# Substitutions in a minibinder against a FAS1 domain-containing protein

The binder covered a surface of a FAS1 domain-containing protein made of short strands, the loops beside them and part of the N-terminal region. It was a helical minibinder of 64 residues, with its second helix lying along one of those strands. All structures and changes in binding described here were predicted, and none was measured.

Target sequence: MTYVGPFTQATLMYEPDEASPKGEVATPGTILDYVAKNLPHFLPIIKKAGQLPFYNATERRYTLFVPKRLPPDFPMLDPNTAIRILKMSTVPGVITTGMLSNNQIVYPLDHPKNNLGITKYNDGEIRVRDHTLIEGDIMCKNGIIHLLDGVLWPTY

Starting binder sequence: DEEEEIDEELLEMYKEEARKSDPFNAKSLLAHVEEQAEYGEEPKVYAVIYREIKKLIKELFGIQ

In silico complex, binder last:
């Protein structure tokens, strides 16, 4: 049995197009606002997963580990794969880089076997799984963003 | 009687994860379980897991 978090059914959240009767407009200062302005290659993944309202909502706070850029051979995603990438990238609560220590584990929205191992080196460099955290502690109204040098793919 | 949905295999998996953790990892695990209990597909199953894991984490680390 596979448990999935709040993105459990893409069809429940999926809209055929951002041009539906009321397209989601990013609220200034939210994670969605930051992504729309600074990570235009990642925004389509959120849209494909039908999760624009999730990253625009301010009722809860999340930590997003997200690639600064996608590789040039990044594949076209189906909605379920887009959801899994978001679940791997999204953690309940606000976790700053100062809270992280070597060998810690962070549990995202995906299955707990797909946890995020943290490596922190003596010089302060942080890795999340096998990706380097290249810019962190980007504060938003509904959480915090950490930019990685690669995409967090589910392994389980 | 109240309706409890107990998935014993899943509960034991979360207990093992908590026992391997430290205060930080345990807080992250608990936040993950809480999210599933509030917004996931099996809220009754995760409500039981949340209750038991919170109790275990408190016994292990004295947090919350």

Each trial was made from, and compared with, the working design, meaning the best one so far.

## Trial 1: S28Q and E35A

S28Q and E35A, both in helix 2, lowered predicted affinity. Binder Ser28 had hydrogen-bonded to the backbone of target Tyr107, which the longer glutamine only grazed. Binder Glu35 had formed a salt bridge with target Arg60 and a hydrogen bond with Tyr62, while resting against Pro6, Pro92 and Leu109. Alanine reached only Pro92. Either loss could have mattered, and the starting design was retained.

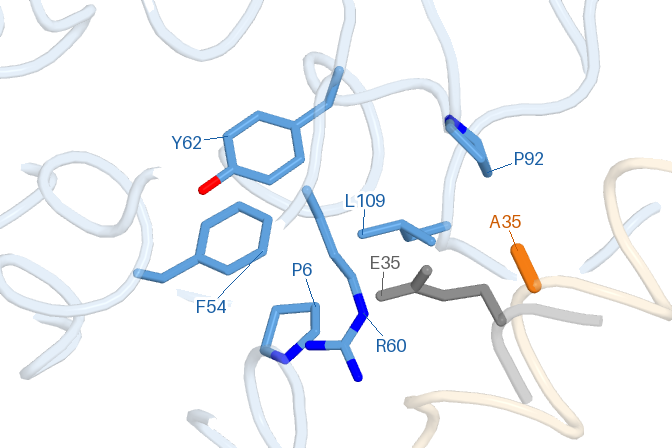
E35A near target Arg60, Tyr62, Pro92 and Leu109, with the old side chain gray, the new one orange and target residues blue. These views use one predicted model apiece and draw its polar contacts as dashes; the description keeps to bonds found in a majority of the models.

## Trial 2: Y14L and E38K

With Y14L in helix 1 and E38K in helix 2, predicted affinity was higher. Leucine kept the tyrosine's contact with target Pro112, and binder His32 gained contacts with target Leu109 and Pro112. Lys38 gave up the glutamate's salt bridge to target Arg60 and found no steady partner. The smaller leucine may have let the binder settle closer, though neither substitution was tested alone. Both entered the working design.

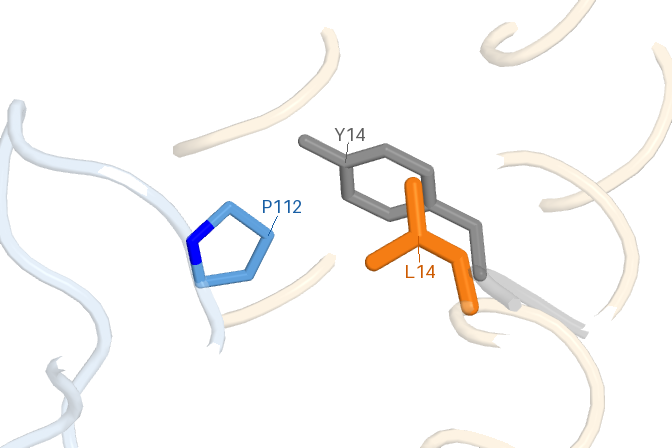
Y14L beside target Pro112.

## Trial 3: F24L and P43L

F24L in helix 2 and P43L in helix 3 were predicted to destabilize the complex severely. Binder Phe24 had lain against target Met99, Leu100, Gln104 and Val106, a largely nonpolar patch suited to a broad ring. Leucine touched only Gln104. Leu43 reached target Tyr3, where proline had made no lasting contact, but the pair was still dropped.

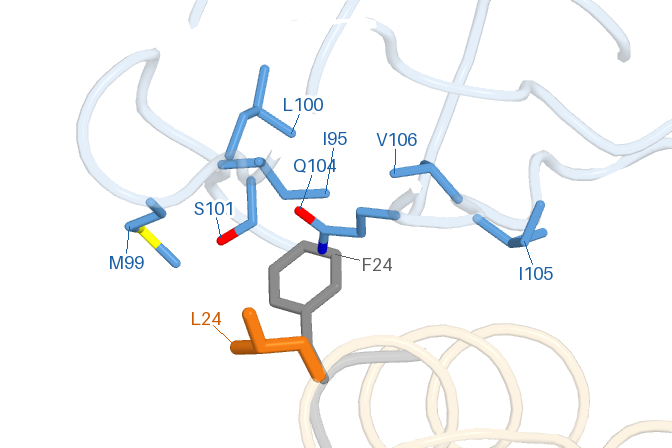
F24L among target Met99, Leu100, Gln104 and Val106.

## Trial 4: F24Y and K38E

The variant carrying F24Y and K38E underperformed badly in silico and was discarded. It could not be placed reliably on the target, so its contacts were unknown. K38E merely restored the starting residue, which cast suspicion on Tyr24: its hydroxyl might have been hard to accommodate in the nonpolar patch.

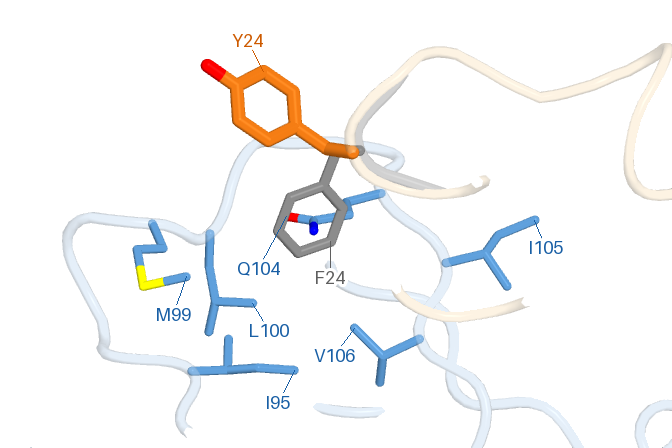
F24Y with target Ile95, Met99, Leu100 and Val106.

## Trial 5: N25S and K38I

N25S and K38I, both in helix 2, were predicted to stabilize the complex. Serine preserved the asparagine's hydrogen bond to the backbone of target Ile105 but no longer leaned on Gln104. Binder Phe24 also gained a contact with target Ile95, perhaps because its smaller neighbor allowed a closer fit. Ile38, like the lysine, had no steady target contact. The credit could not be divided, and both were carried forward.

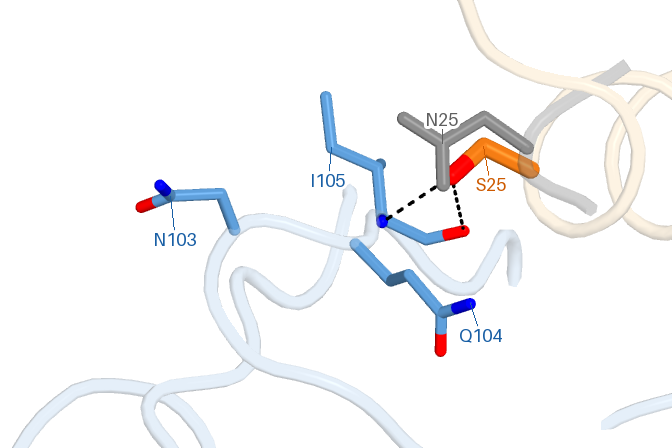
N25S beside target Gln104 and Ile105.

## Trial 6: H32L and Y39E

Predicted affinity fell sharply with H32L and Y39E in helix 2. Leucine kept the histidine's contacts with target Tyr107, Leu109 and Pro112, but could not replace its hydrogen bond to the Pro108 backbone. Binder Tyr39 had rested on target Arg60, whereas glutamate touched Pro6 and formed no salt bridge. Losing the hydrogen bond, the aromatic contact or both may have been responsible. Neither substitution was kept.

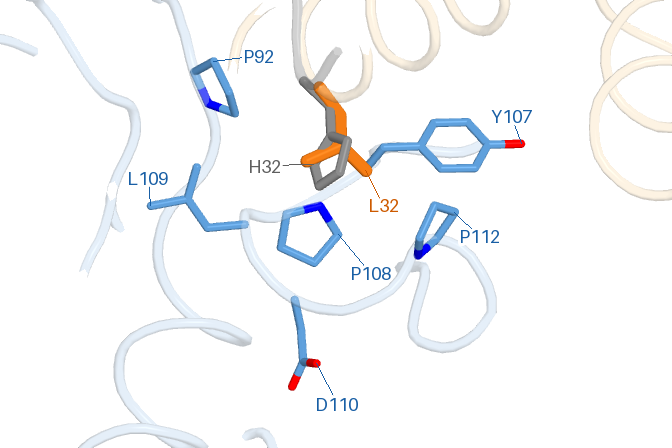
H32L near target Tyr107, Pro108, Leu109 and Pro112.

## Trial 7: D22N and H32N

D22N, in the loop before helix 2, and H32N left predicted affinity about the same. Binder position 22 stayed at the fringe, near target Gln104. Asn32 lost the contact with target Leu109 but kept the hydrogen bond to the Pro108 backbone and added one to that of Asp110. Set beside the leucine variant, this suggested that hydrogen bonding mattered more here than the ring. The working design was unchanged.

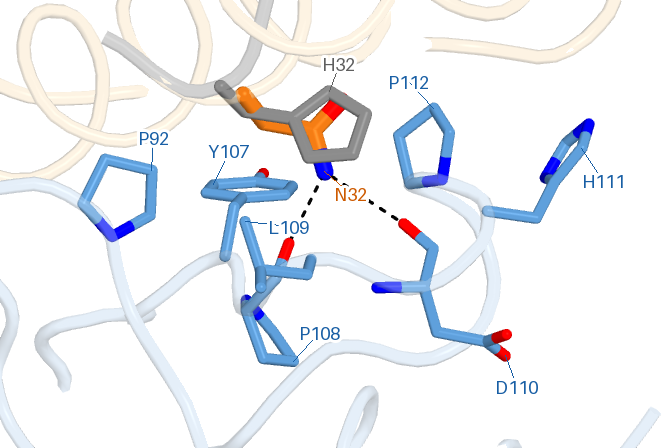
H32N near target Tyr107, Pro108, Asp110 and Pro112.

## Trial 8: L29Y and G40T

L29Y in helix 2 and G40T in the following loop made predicted affinity much lower. Tyr29 reached target Pro112 as well as Tyr107, the leucine's partner, but the binder shifted. Binder Leu14 lost Pro112 and Tyr39 lost Arg60, despite new contacts elsewhere. Thr40 lacked even the glycine's faint contact with target Thr11. Crowding at 29 or a less flexible loop could explain the movement, and both substitutions were set aside.

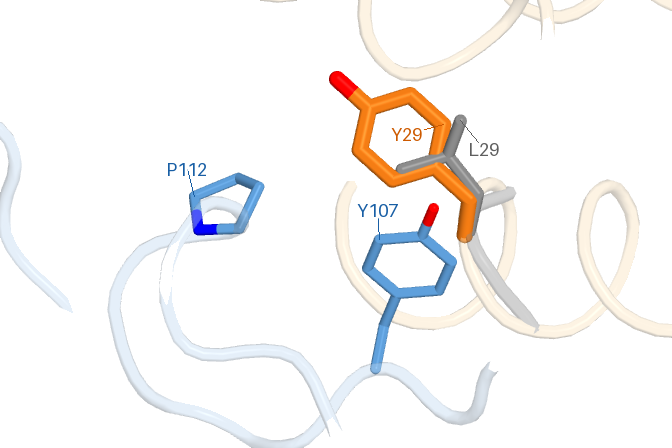
L29Y beside target Tyr107 and Pro112.

## Trial 9: E17P and E41R

E17P in helix 1 and E41R in the loop after helix 2 underperformed in silico and were not adopted. Proline removed the glutamate's hydrogen bond to target Tyr107 and, lacking a backbone NH, may have distorted the helix. Arg41 contacted target Gln9 in place of Thr11. Binder Gln36 also lost its hydrogen bond to the backbone of target Leu109.

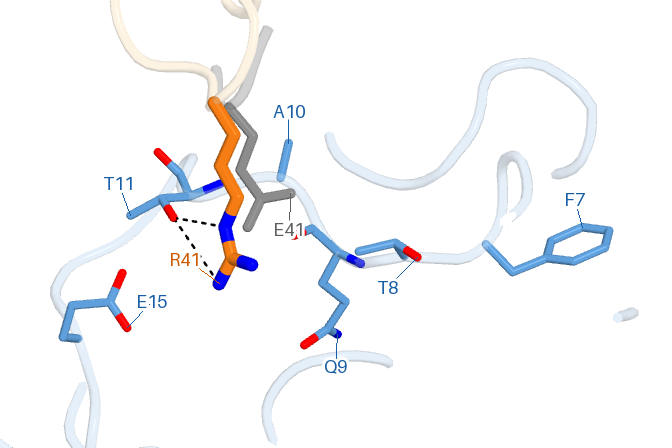
E41R near target Gln9 and Thr11.

## Trial 10: S25V and S28I

Together, S25V and S28I in helix 2 were predicted to destabilize the complex greatly. No trustworthy binding arrangement emerged. The binder's serines had hydrogen-bonded to the backbone of target Ile105 and Tyr107, which valine and isoleucine side chains cannot do. Their branched bulk probably also suited this close approach poorly. The serines stayed.

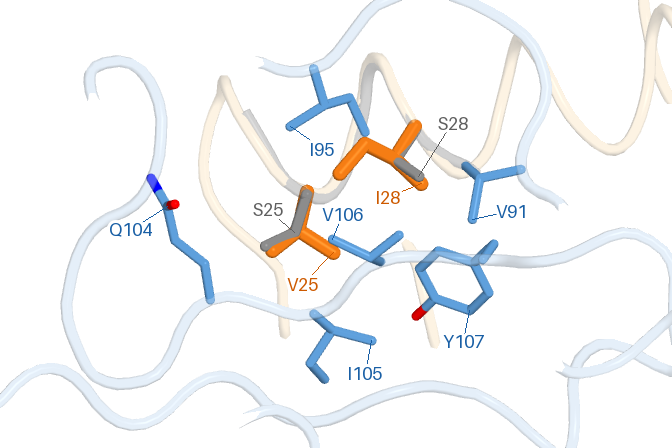
S28I and S25V, laid onto the earlier design's pose, near target Ile105, Val106 and Tyr107.

## Trial 11: L14M and L29K

Combining L14M in helix 1 with L29K in helix 2 gave far lower predicted affinity. Met14 still touched target Pro112, and Lys29 kept the contact with target Tyr107 while adding a hydrogen bond to it. The binder nevertheless moved. These contacts did not explain the loss, although partly burying a charge may have been costly. Both leucines were retained.

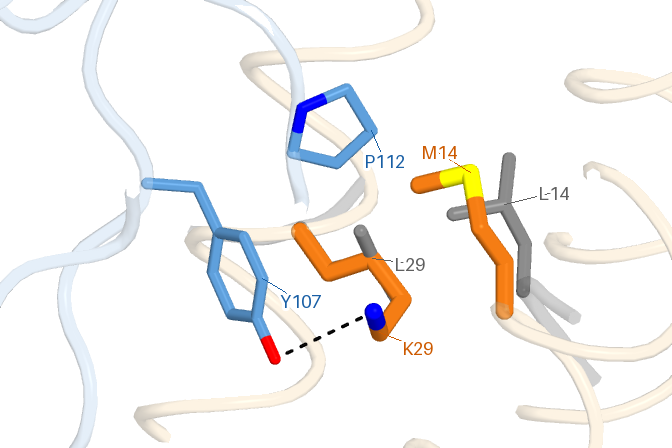
L29K and L14M beside target Tyr107 and Pro112.

## Trial 12: E17L and E35Y

E17L and E35Y performed about as well as the working design in silico and did not replace it. Leu17 traded the hydrogen bond to target Tyr107 for nonpolar contact. Tyr35 lost the glutamate's polar links to target Arg60 and Tyr62 but still covered Tyr62, Pro92 and Leu109, while binder Tyr39 gained a hydrogen bond to Arg60. The salt bridge thus appeared replaceable when this surface stayed covered.

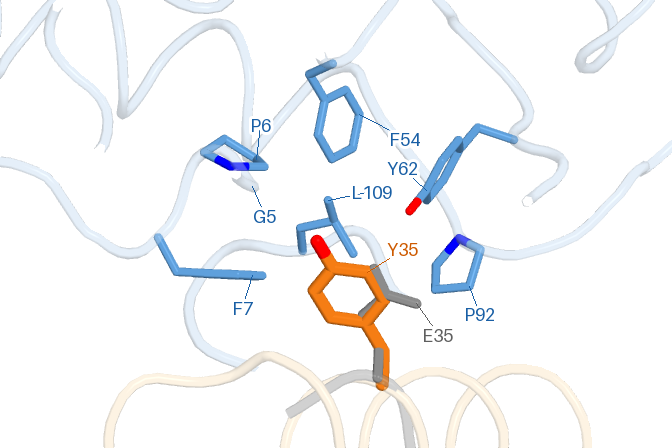
E35Y among target Tyr62, Pro92 and Leu109.

## Trial 13: G40I and E41V

A large drop in predicted affinity followed G40I and E41V, in the loop after helix 2. Both positions left target Thr11: Ile40 brushed target Leu12 and Met13, and Val41 lay against Leu12. Binder Tyr39 gained a hydrogen bond to target Arg60, yet the variant was rejected. As with Thr40, a branched residue may have strained a turn that suited glycine.

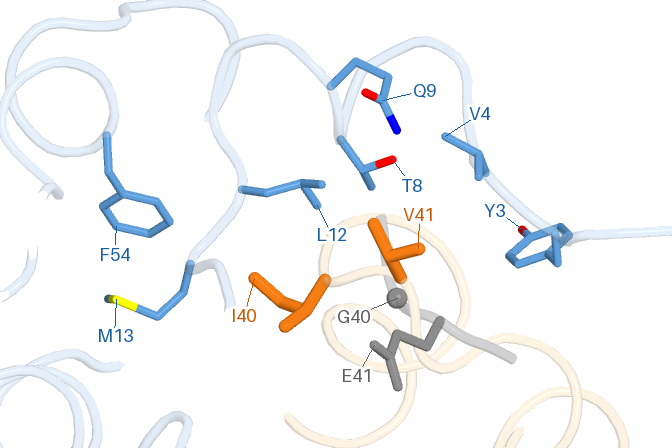
E41V and G40I near target Gln9, Leu12 and Met13.

## Trial 14: F24V and L29K

The pairing of F24V and L29K in helix 2 underperformed by a wide margin in silico. Valine kept target Gln104 but lost the ring's contacts with Ile95, Met99, Leu100 and Val106. Lys29 still lay against target Tyr107, this time without a hydrogen bond. New contacts from binder Asp22 to target Gln104 and from Ser28 to Val106 evidently did not compensate, and the pair was abandoned.

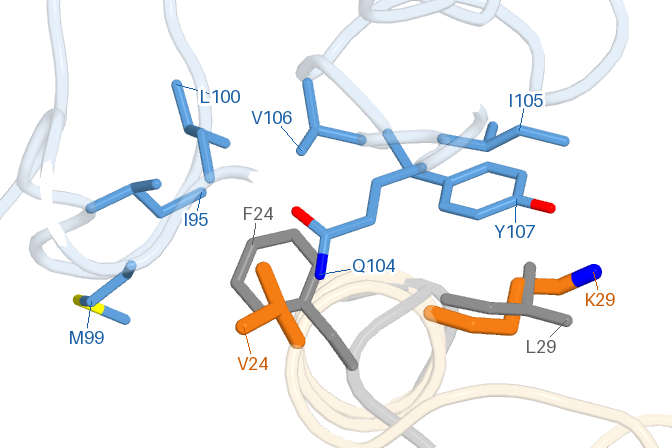
F24V and L29K with target Ile95, Met99, Leu100, Val106 and Tyr107.

## Trial 15: L14I and F24L

L14I with F24L was predicted to destabilize the complex and was not kept. Ile14 maintained the contact with target Pro112, while Leu24 again reached only Gln104. The uncovered nonpolar patch was the likelier cause. The penalty was milder than in trial 3, but both the accompanying substitution and the working design differed.

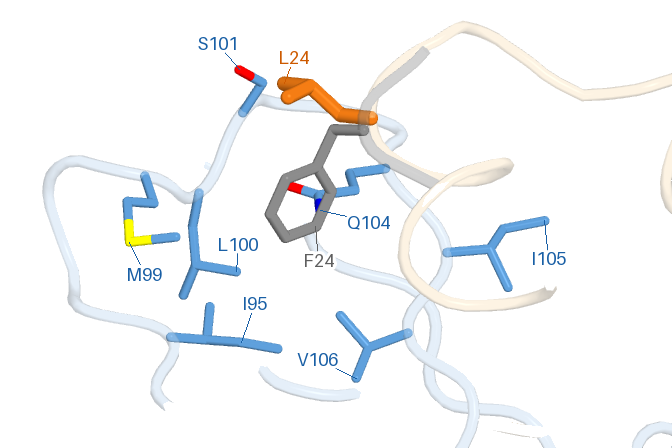
F24L near target Ile95, Met99, Leu100, Gln104 and Val106.

## Trial 16: F24A and E35A

Predicted affinity was lower with F24A and E35A, so the working design stood. Ala24 touched only target Gln104, and Ala35 only target Pro92, leaving both surfaces poorly covered and the links to Arg60 and Tyr62 broken. The contacts did not explain why this double truncation cost less than some milder changes.

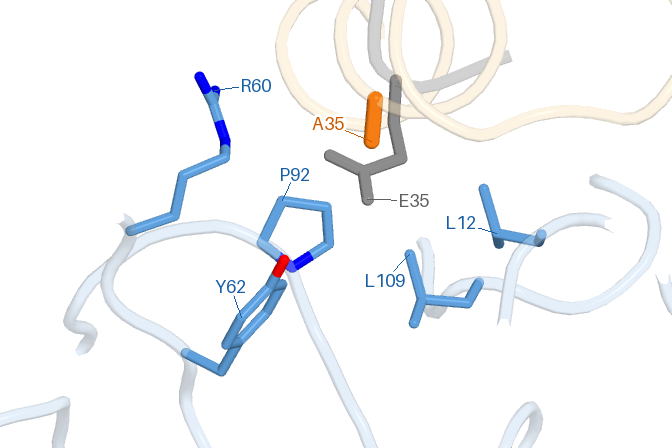
E35A near target Arg60, Tyr62, Pro92 and Leu109.

## Trial 17: E17L and Q36K

E17L in helix 1 and Q36K in helix 2 made no appreciable difference to predicted affinity. Leu17 only skimmed target Tyr107 and Pro112, suggesting again that the glutamate's hydrogen bond was dispensable. Lys36 reproduced the glutamine's hydrogen bond to the backbone of target Leu109, as another long donor might. Neither was carried forward.

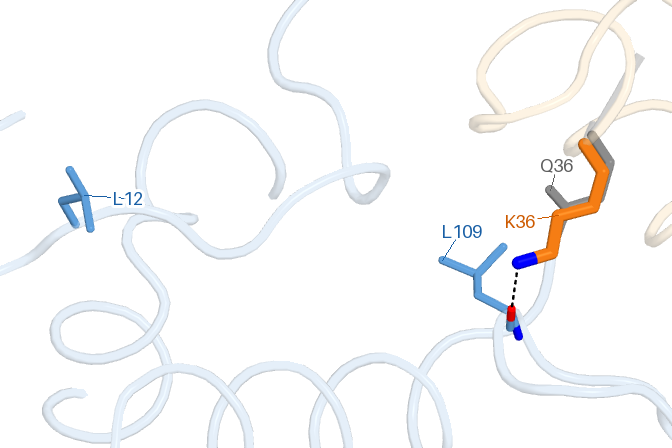
Q36K near target Leu12 and Leu109.

## The resulting design

The best design came from trial 5 and differed from the start by Y14L, N25S and E38I. Its predicted affinity was far higher than the starting design's, and its interface was modelled with confidence.

Final binder sequence: DEEEEIDEELLEMLKEEARKSDPFSAKSLLAHVEEQAIYGEEPKVYAVIYREIKKLIKELFGIQ

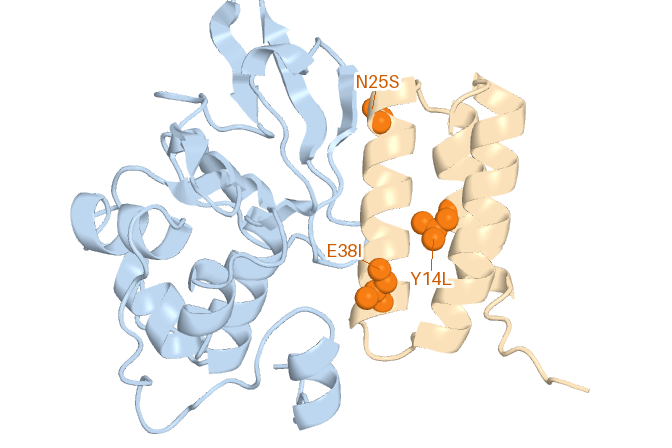
The whole final complex, with the target pale blue, the binder pale orange and side chains that differ from the start as orange spheres.

## What the target wants from a binder

Because substitutions came in pairs, these preferences are inferences. The predictions favor a helix that hydrogen-bonds to the target backbone from Ile105 to Leu109. On the binder, that calls for small polar residues at 25 and 28, preferably serine, histidine or asparagine at 32, and glutamine or lysine at 36.

They also favor nonpolar cover alongside those bonds: binder Phe24 over target Ile95, Met99, Leu100 and Val106, Leu29 against Tyr107, and Leu14 against Pro112. Binder position 35 appears to need enough bulk to span target Tyr62, Pro92 and Leu109, which glutamate and tyrosine both supplied. Binder Tyr39 beside target Arg60 is worth keeping, whereas a salt bridge from 38 and a hydrogen bond from 17 seem optional.

The predictions argue against smaller residues or tyrosine at binder position 24, branched nonpolar residues at 25 and 28, lysine or tyrosine at 29, alanine at 35, proline at 17 and branched replacements for Gly40.